# Designing a minibinder against a bacterial response regulator

The surface covered by the binder combined a nonpolar stretch of the target's C-terminal helix, a neighboring loop with exposed backbone, and a tryptophan-bearing segment near the N-terminus. The target was a response regulator transcription factor from Pseudomonadota, possibly a single domain of it, and the binder was a helical protein of 85 residues.

Target sequence: TKVLNSPAAPEPGWQGSLEKVAEQMGTPLTARELEVGRLMLSGCSSKEIARKLAISAETVKVHRKHMYGKLGIKSQSELFGLFLQAQG

Starting binder: SKERREKLAKKYFKMFIKEYSKNASPETARNFLKTTVEYILKMLGSKKLLEEMGDYLKKEVEKTGSKNLERMLKDFTELVEELQQ

Structure prediction before any mutation:
């Protein structure tokens, strides 16, 4: 059972949105790529993501590279743009 | 549409400032600011929106006195200047 004080705040925007992007592109992202992408959208560096996910920074960079390749982008601002597009 | 994307970018900027920034490291906060400024300048081309975002951040600094937000305002200003070159 969950009892929450009303947040009145804007809805959180990070969860679920990259899944929408991947569906629209026809290229599914792995669970790890989704976790990495969400943290990237929050501004986390590969080092911070590695710490949060308890994996190496090199592994994070591989996930970023694979995610970027699947999405056809080269920058974090492009990722942010796709994220905003999917919020529709 | 560009107008809708501007509205959403502004929404998520405000959300980050009010809700997420207090738990973000300085590096994380600066990275978020950089991503946002780059998107707005290079993909939307909206200098006016950056001015609005800067004004919002200034107001939040004045309202809260937060040293974290003061640092973010300094970072935001520097990033806008750097990325317009």
């Amino acid at each position: 059972t969950k009892v929450l004080n009303s947040p009145a705040a804007p809805e959180p925007g990070w969860q679920g949105s990259l899944e929408k992007v991947a569906e629209q592109m026809g290229t599914p992202l792995t669970a790890r790529e989704l976790e990495v992408g969400r943290l990237m959208l929050s501004g986390c560096s590969s080092k911070e993501i590695a710490r949060k996910l308890a994996i190496s920074a090199e592994t994070v960079k591989v996930h970023r590279k694979h995610m970027y390749g699947k999405l056809g982008i080269k920058s974090q601002s492009e990722l942010f743009g796709l994220f905003l597009q999917a919020q529709g | 549409s560009k107008e809708r994307r501007e509205k959403l970018a502004k929404k998520y900027f405000k959300m980050f400032i009010k809700e997420y920034s207090k738990n973000a490291s300085p590096e994380t906060a600066r990275n978020f600011l950089k991503t946002t400024v780059e998107y707005i300048l290079k993909m939307l081309g909206s200098k006016k929106l950056l001015e609005e975002m800067g004004d919002y951040l200034k107001k939040e600094v004045e309202k809260t006195g937060s040293k974290n937000l003061e640092r973010m305002l300094k970072d935001f200003t520097e990033l806008v200047e750097e990325l317009q070159q």

All structures and binding effects described here were computed, and would need experiments to confirm them.

In the starting model, the binder's first helix laid Leu8 and Tyr12 against target Leu84, with Tyr12 also reaching target Trp14 and Phe83. Its second helix placed Thr28 and Asn31 on the target loop around Gly43, and Thr35 and Tyr39 on target Phe80. Each variant was made by editing the incumbent, the best binder so far, and was compared with it.

## 1. M15R, E38R and Y39M

Binder Met15, in helix 1, rested on target Pro12. In helix 2, Glu38 grazed target Ser77, and Tyr39 covered target Phe80, Gly81 and Leu84. Predicted affinity decreased sharply, and the starting design remained the incumbent.

The variant could not be placed reliably on the target. Methionine may have been a poor substitute for a flat ring lying over a glycine, although the two new arginines could also have contributed.

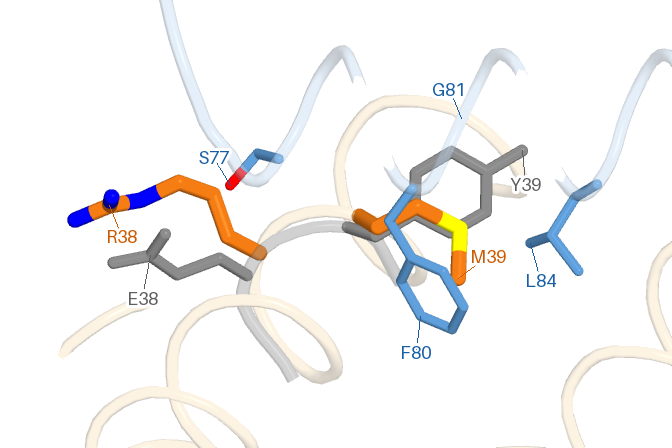
Y39M and E38R near target Ser77, Phe80, Gly81 and Leu84, with old side chains in gray, new ones in orange and target residues in blue. Each close-up shows one of several predicted models, with close polar atoms joined by dashes; a bond that most other predictions lack is treated as absent in the text.

## 2. E19T and T35A

Glu19, in binder helix 1, had no lasting contact, whereas Thr35 hydrogen-bonded to target Gln76 and lay against it and Phe80. The edits were expected to reduce affinity greatly and were discarded.

No dependable bound arrangement emerged. T35A was the likelier cause, because alanine lacks both the hydroxyl and the branch with which threonine met the target helix.

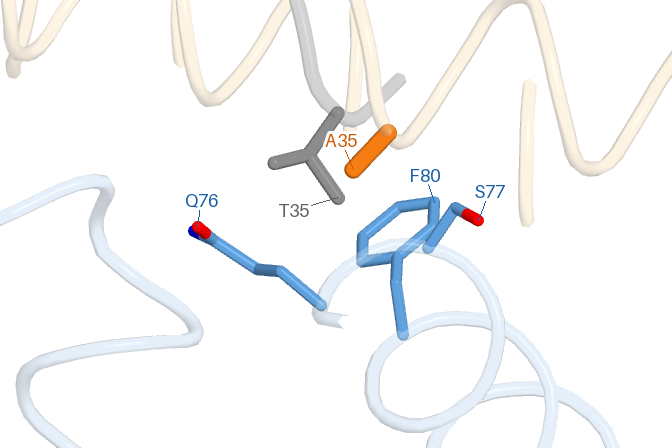
T35A beside target Gln76, Ser77 and Phe80.

## 3. R5L and T28A

Near the start of binder helix 1, Arg5 only brushed target Leu84. Binder Thr28 sat on target Gly43 and Cys44 and hydrogen-bonded to Glu48. Predicted affinity increased greatly, and this variant became the incumbent.

The new Leu5 nestled against target Leu84 and Gln85, Ala28 kept only the contact with target Gly43, and binder Tyr12 gained a contact with target Phe80. Leucine probably extended the nonpolar interface, while alanine may have fitted more easily against the loop. The edits were not tested separately, but the lost hydrogen bond was evidently affordable.

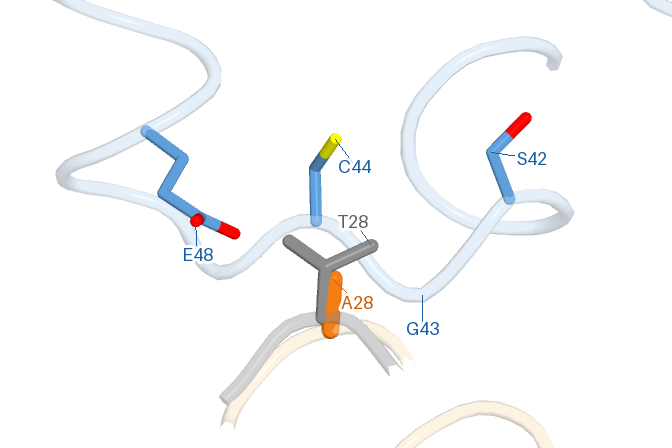
T28A facing target Ser42, Gly43, Cys44 and Glu48.

## 4. E38D and M43V

Both edits shortened side chains in binder helix 2, where Glu38 skimmed target Ser77 and Met43 leaned on target Ser77 and Glu78. Predicted affinity was essentially unchanged, so the incumbent stayed.

Asp38 formed a hydrogen bond to target Ser77, while Val43 made no steady contact. The gain and loss may have cancelled, or both may have mattered little at this polar edge.

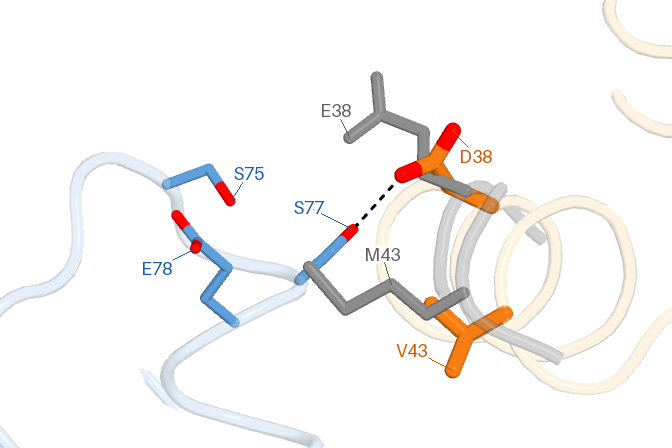
M43V and E38D with target Ser75, Ser77 and Glu78.

## 5. Y12R, E19A and T35N

Binder Tyr12 lay among target Trp14, Phe80 and Phe83, hydrogen-bonding to that tryptophan and to the backbone of target Leu41. Binder Glu19 just reached target Pro12, and Thr35 rested on target Gln76 and Phe80. A large decrease in predicted affinity ruled the variant out.

The model gave no trustworthy complex. Putting charged arginine into an aromatic cluster was plausibly costly, as was exchanging threonine for the more polar asparagine beside a phenylalanine.

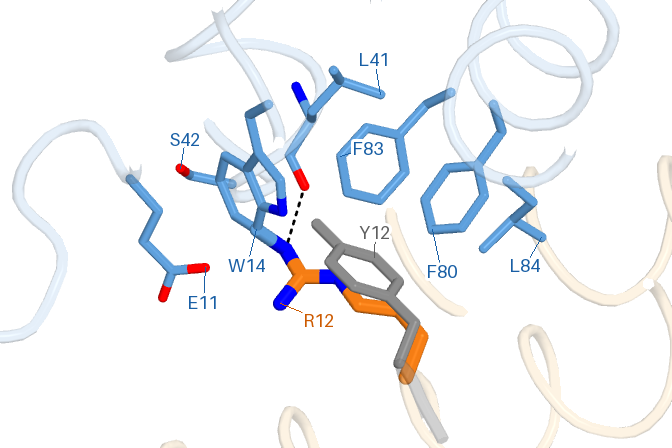
Y12R among target Trp14, Leu41, Phe80, Phe83 and Leu84.

## 6. A9S, E38G and Y39F

Binder Ala9, in helix 1, lightly touched target Leu84, as Glu38 did target Ser77. Binder Tyr39 spanned target Phe80, Gly81 and Leu84. Together the edits were expected to reduce affinity substantially, and none was kept.

Phe39 retained the ring's partners, and Ser9 and Gly38 made only marginal contacts. Binder Phe39 and Thr35 even gained backbone hydrogen bonds to target Ser77, and Thr36 met target Phe80, so the contacts did not explain the result. Glycine may have destabilized helix 2, or the tyrosine hydroxyl may have mattered.

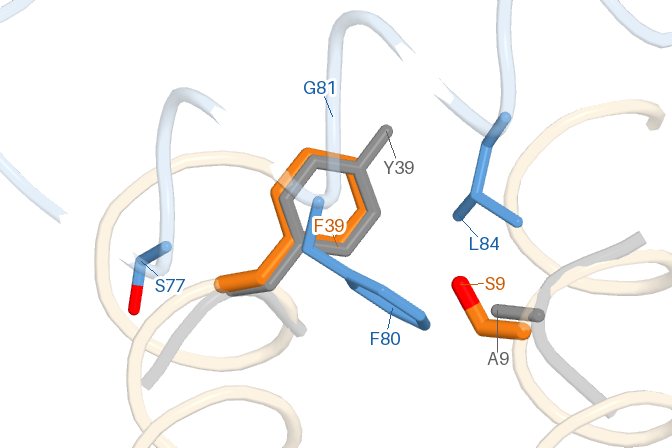
Y39F and A9S alongside target Ser77, Phe80, Gly81 and Leu84.

## 7. Y12F, E19K and Y20F

These edits all fell in binder helix 1. Tyr12 hydrogen-bonded to target Trp14 and the Leu41 backbone, Glu19 grazed target Pro12, and Tyr20 lay along target Pro10, Glu11 and Pro12. Predicted affinity decreased, leaving the incumbent in place.

Phe12 kept its aromatic neighbors but lost both hydrogen bonds. Lys19 brushed target Glu11, and Phe20 had no stable partner. The missing hydroxyl at position 12 offered one explanation, though it could not be separated from the other changes.

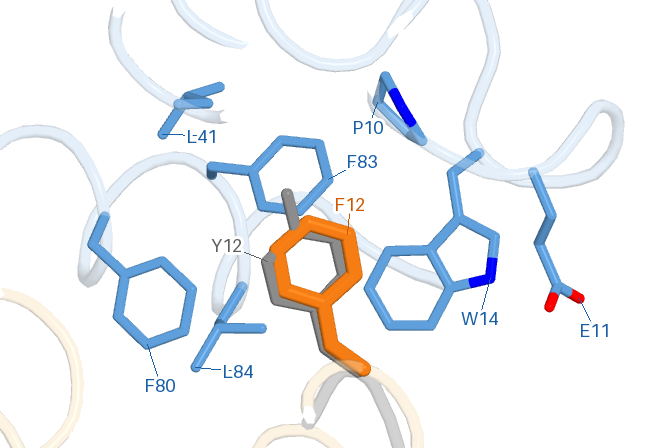
Y12F with target Trp14, Leu41, Phe80 and Phe83.

## 8. F16Y and Y20E

Phe16, in binder helix 1, scarcely reached target Ser42, while Tyr20 lay on the target stretch from Pro10 to Pro12. This pair was expected to enhance affinity and was carried forward.

Tyr16 pressed against target Ser42 and hydrogen-bonded to its backbone. Glu20 only skimmed that serine, and binder Met43 lost its contact with target Glu78. The added hydroxyl probably helped by satisfying exposed loop backbone, although Y20E may have shared in the gain.

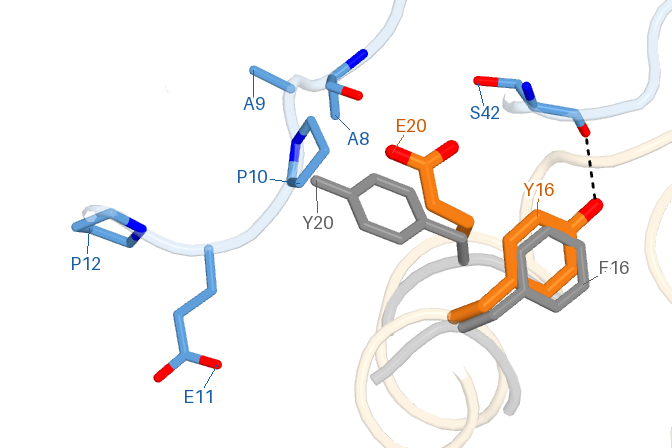
Y20E and F16Y near target Pro10, Glu11, Pro12 and Ser42.

## 9. M15L, N23R and M43H

In the new incumbent, binder Met15 had a glancing contact with target Glu11. Neither Asn23, at the end of helix 1, nor Met43 touched the target steadily. Predicted affinity increased, and all three edits entered the incumbent.

The new contacts were light: Leu15 and Arg23 with target Trp14, and His43 with target Ser77 and Glu78. However, the binder shifted. Its Tyr16 gained target Trp14 as its Lys11 lost that contact, and its Tyr12 exchanged target Phe80 for Gln87. The benefit may have come from this reseating, which could not be traced to one edit.

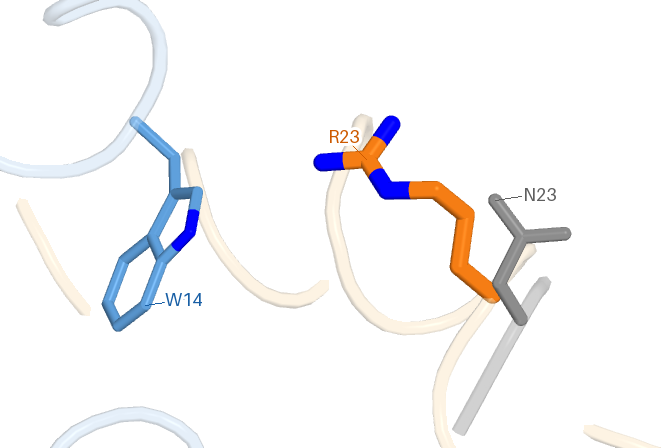
N23R and target Trp14.

## 10. K7R and L41V

Binder Lys7, in helix 1, and Leu41, in helix 2, had no persistent partners on the target. The edits left predicted affinity about the same and were not adopted.

Neither new side chain engaged the target, consistent with conservative changes outside the interface. Binder Arg4 gained a hydrogen bond to the backbone of target Gln87, without evident benefit.

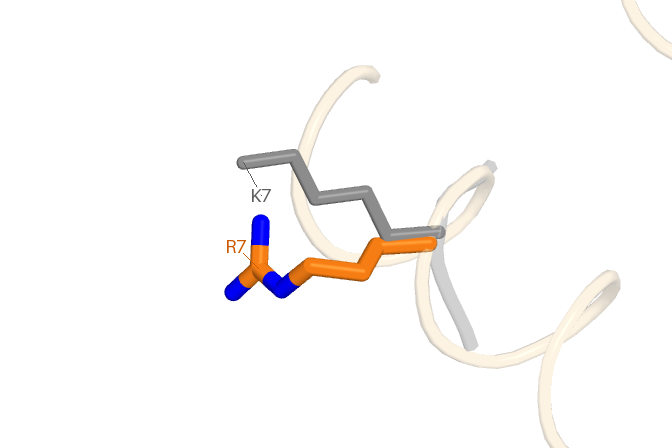
K7R, with no target residue near enough to be drawn.

## 11. F32Y and T77E

Phe32, in binder helix 2, rested against target Trp14, whereas Thr77, in helix 4, lay off the interface. No appreciable change in affinity was predicted, and the incumbent stood.

Tyr32 traded the tryptophan for faint contacts with target Leu41, Ser42, Gly43 and Phe80, and binder Glu77 made none. The site apparently had room for a hydroxyl but offered it no hydrogen bond.

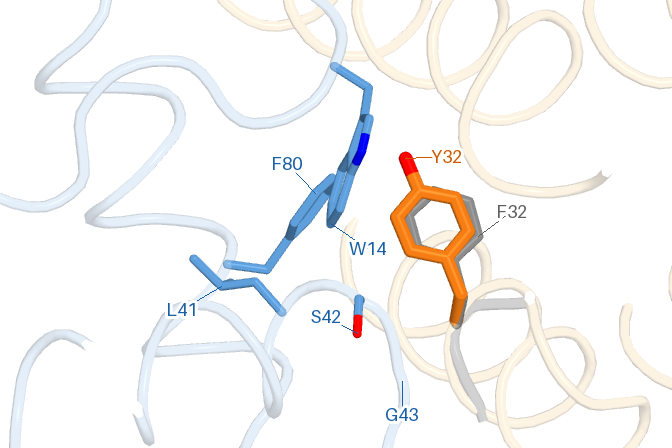
F32Y amid target Trp14, Leu41, Ser42, Gly43 and Phe80.

## 12. K18R, F32Y and Y56F

The edit of binder Phe32, the neighbor of target Trp14, was combined with edits of Lys18 in helix 1 and Tyr56 in helix 3, which both lacked steady contacts. Predicted affinity held level, so nothing was carried forward.

Here Tyr32 lay against target Trp14 and Ser42, and binder Arg4 hydrogen-bonded to the backbone of target Gly88. Arg18 and Phe56 stayed clear of the target. Either aromatic ring seemed to serve at position 32.

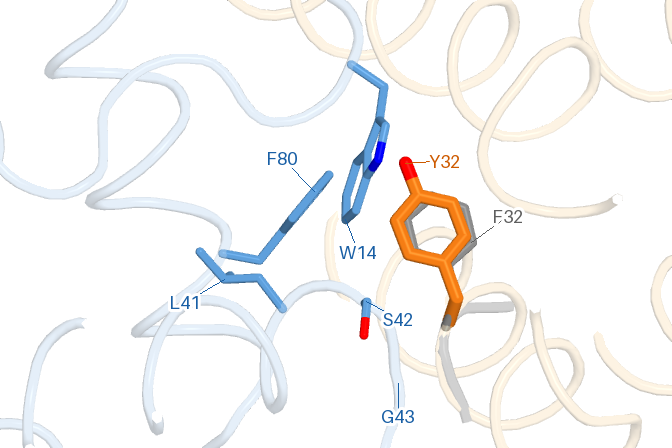
F32Y beside target Trp14, Phe80 and the stretch from Leu41 to Gly43.

## 13. A29G, F32Y and D55N

Binder Ala29, in helix 2, and Asp55, in helix 3, made no lasting contacts, while Phe32 touched target Trp14. Predicted affinity decreased steeply, and the variant was dropped.

Gly29 and Asn55 remained out of contact, and Tyr32 grazed target Leu41, Ser42 and Gly43. Binder Thr35 gained a hydrogen bond to target Gln76, but Tyr16 lost its hold on target Trp14 and Ser42, including the backbone hydrogen bond. Since F32Y was tolerated elsewhere, a plausible cause was glycine loosening helix 2, though D55N could not be excluded.

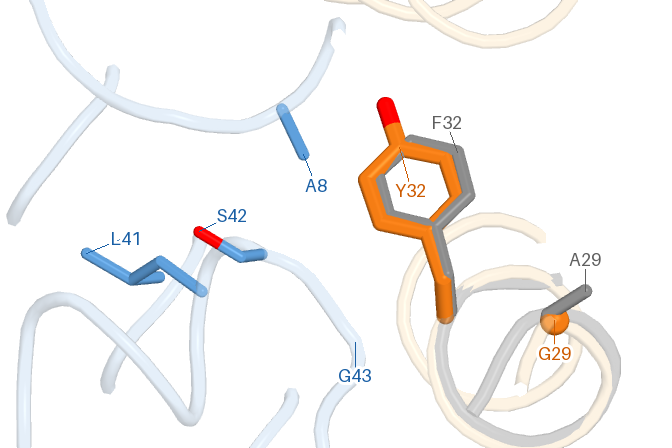
F32Y and A29G near target Ala8, Leu41, Ser42 and Gly43, with the old binder superimposed on the new pose.

## 14. T36V and T77E

Thr36, in binder helix 2, had a slight contact with target Phe80, and binder Thr77 had none. The edits were expected neither to enhance nor to reduce affinity, and the incumbent was retained.

Val36 settled more fully against target Phe80, while Glu77 stayed off the interface. A methyl in place of a hydroxyl suited the aromatic neighbor, but the added contact was apparently too small to matter.

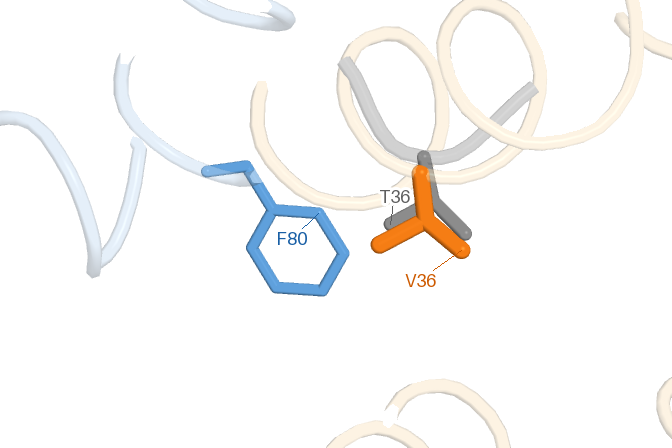
T36V next to target Phe80.

## 15. R23T, N31W and E38Y

Binder Asn31 sat on target Gly43 and hydrogen-bonded to its backbone. Arg23 and Glu38 brushed target Trp14 and Ser77, respectively. The combination brought a large decrease in predicted affinity and was rejected.

No reliable binding position was found. Tryptophan probably could not reproduce the close polar fit of asparagine against the loop, although the other edits may have added to the loss.

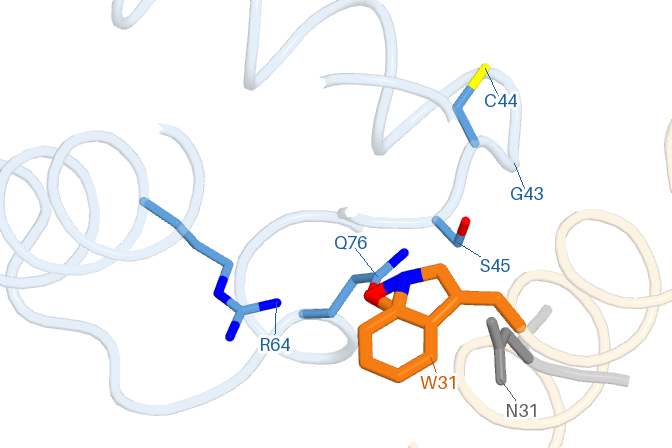
N31W facing target Gly43, Cys44, Ser45, Arg64 and Gln76.

## 16. F32Y, T36V and I40T

Along binder helix 2, Phe32 met target Trp14, Thr36 skimmed target Phe80, and Ile40 had no steady partner. Predicted affinity remained about where it was, and the edits were set aside.

Tyr32 lightly touched target Trp14, Phe80 and Leu41 through Gly43. Val36 lay against target Phe80, Thr40 made no contact, and binder His43 hydrogen-bonded to target Ser77. These small rearrangements seemed to offer no net advantage.

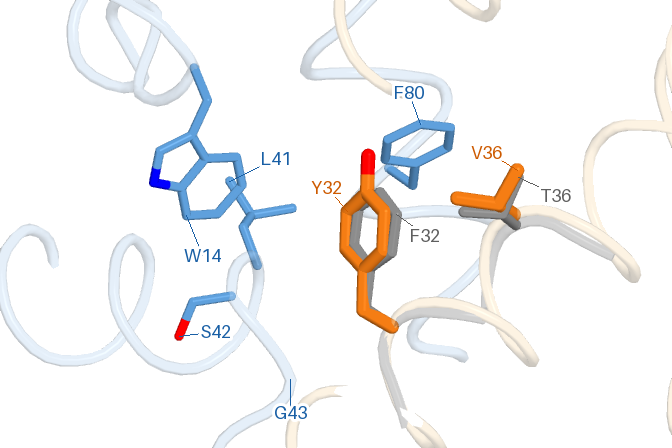
F32Y and T36V with target Trp14, Leu41, Ser42, Gly43 and Phe80.

## The final design and the target's preferences

The best design was variant 9, which carried R5L, M15L, F16Y, Y20E, N23R, T28A and M43H. Its predicted affinity was far above that of the starting binder, and its interface was modelled with confidence.

Final binder: SKERLEKLAKKYFKLYIKEESKRASPEAARNFLKTTVEYILKHLGSKKLLEEMGDYLKKEVEKTGSKNLERMLKDFTELVEELQQ

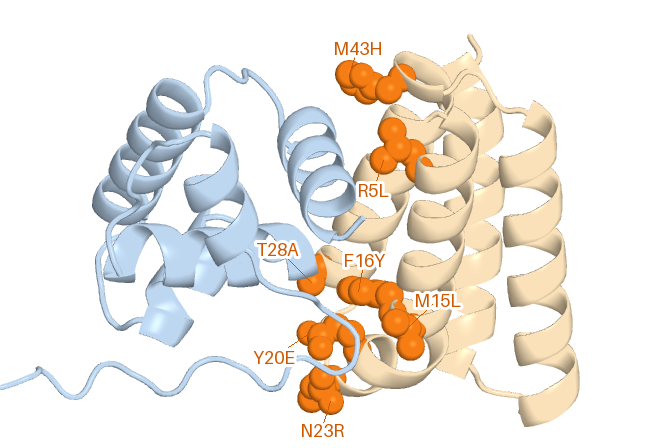
The whole final complex, with the target in pale blue, the binder in pale orange and side chains that differ from the start as orange spheres.

The predictions favored nonpolar and aromatic coverage of target Trp14, Phe80, Phe83 and Leu84. In the binder, this meant leucines at positions 5 and 8, tyrosines at 12 and 39, an aromatic ring at 32 and a compact threonine at 35. Against the target's Ser42 and Gly43, they favored a small side chain at binder position 28 and hydrogen bonds to the target backbone from Tyr16 and Asn31. Binder Ser25 added a hydrogen bond to target Glu48.

Because the edits came in groups, the cautions were inferences. The predictions disfavored variants that replaced binder Tyr12, Thr35 or Tyr39, put a bulky residue at 31, or introduced glycine into helix 2. Those same variants included every one that removed the negative charge at binder position 19 or 38, so these charges may also be worth keeping. Extra hydrogen bonds at the rim brought no evident gain, and the favored designs kept an intact aromatic center with a close fit to the target loop.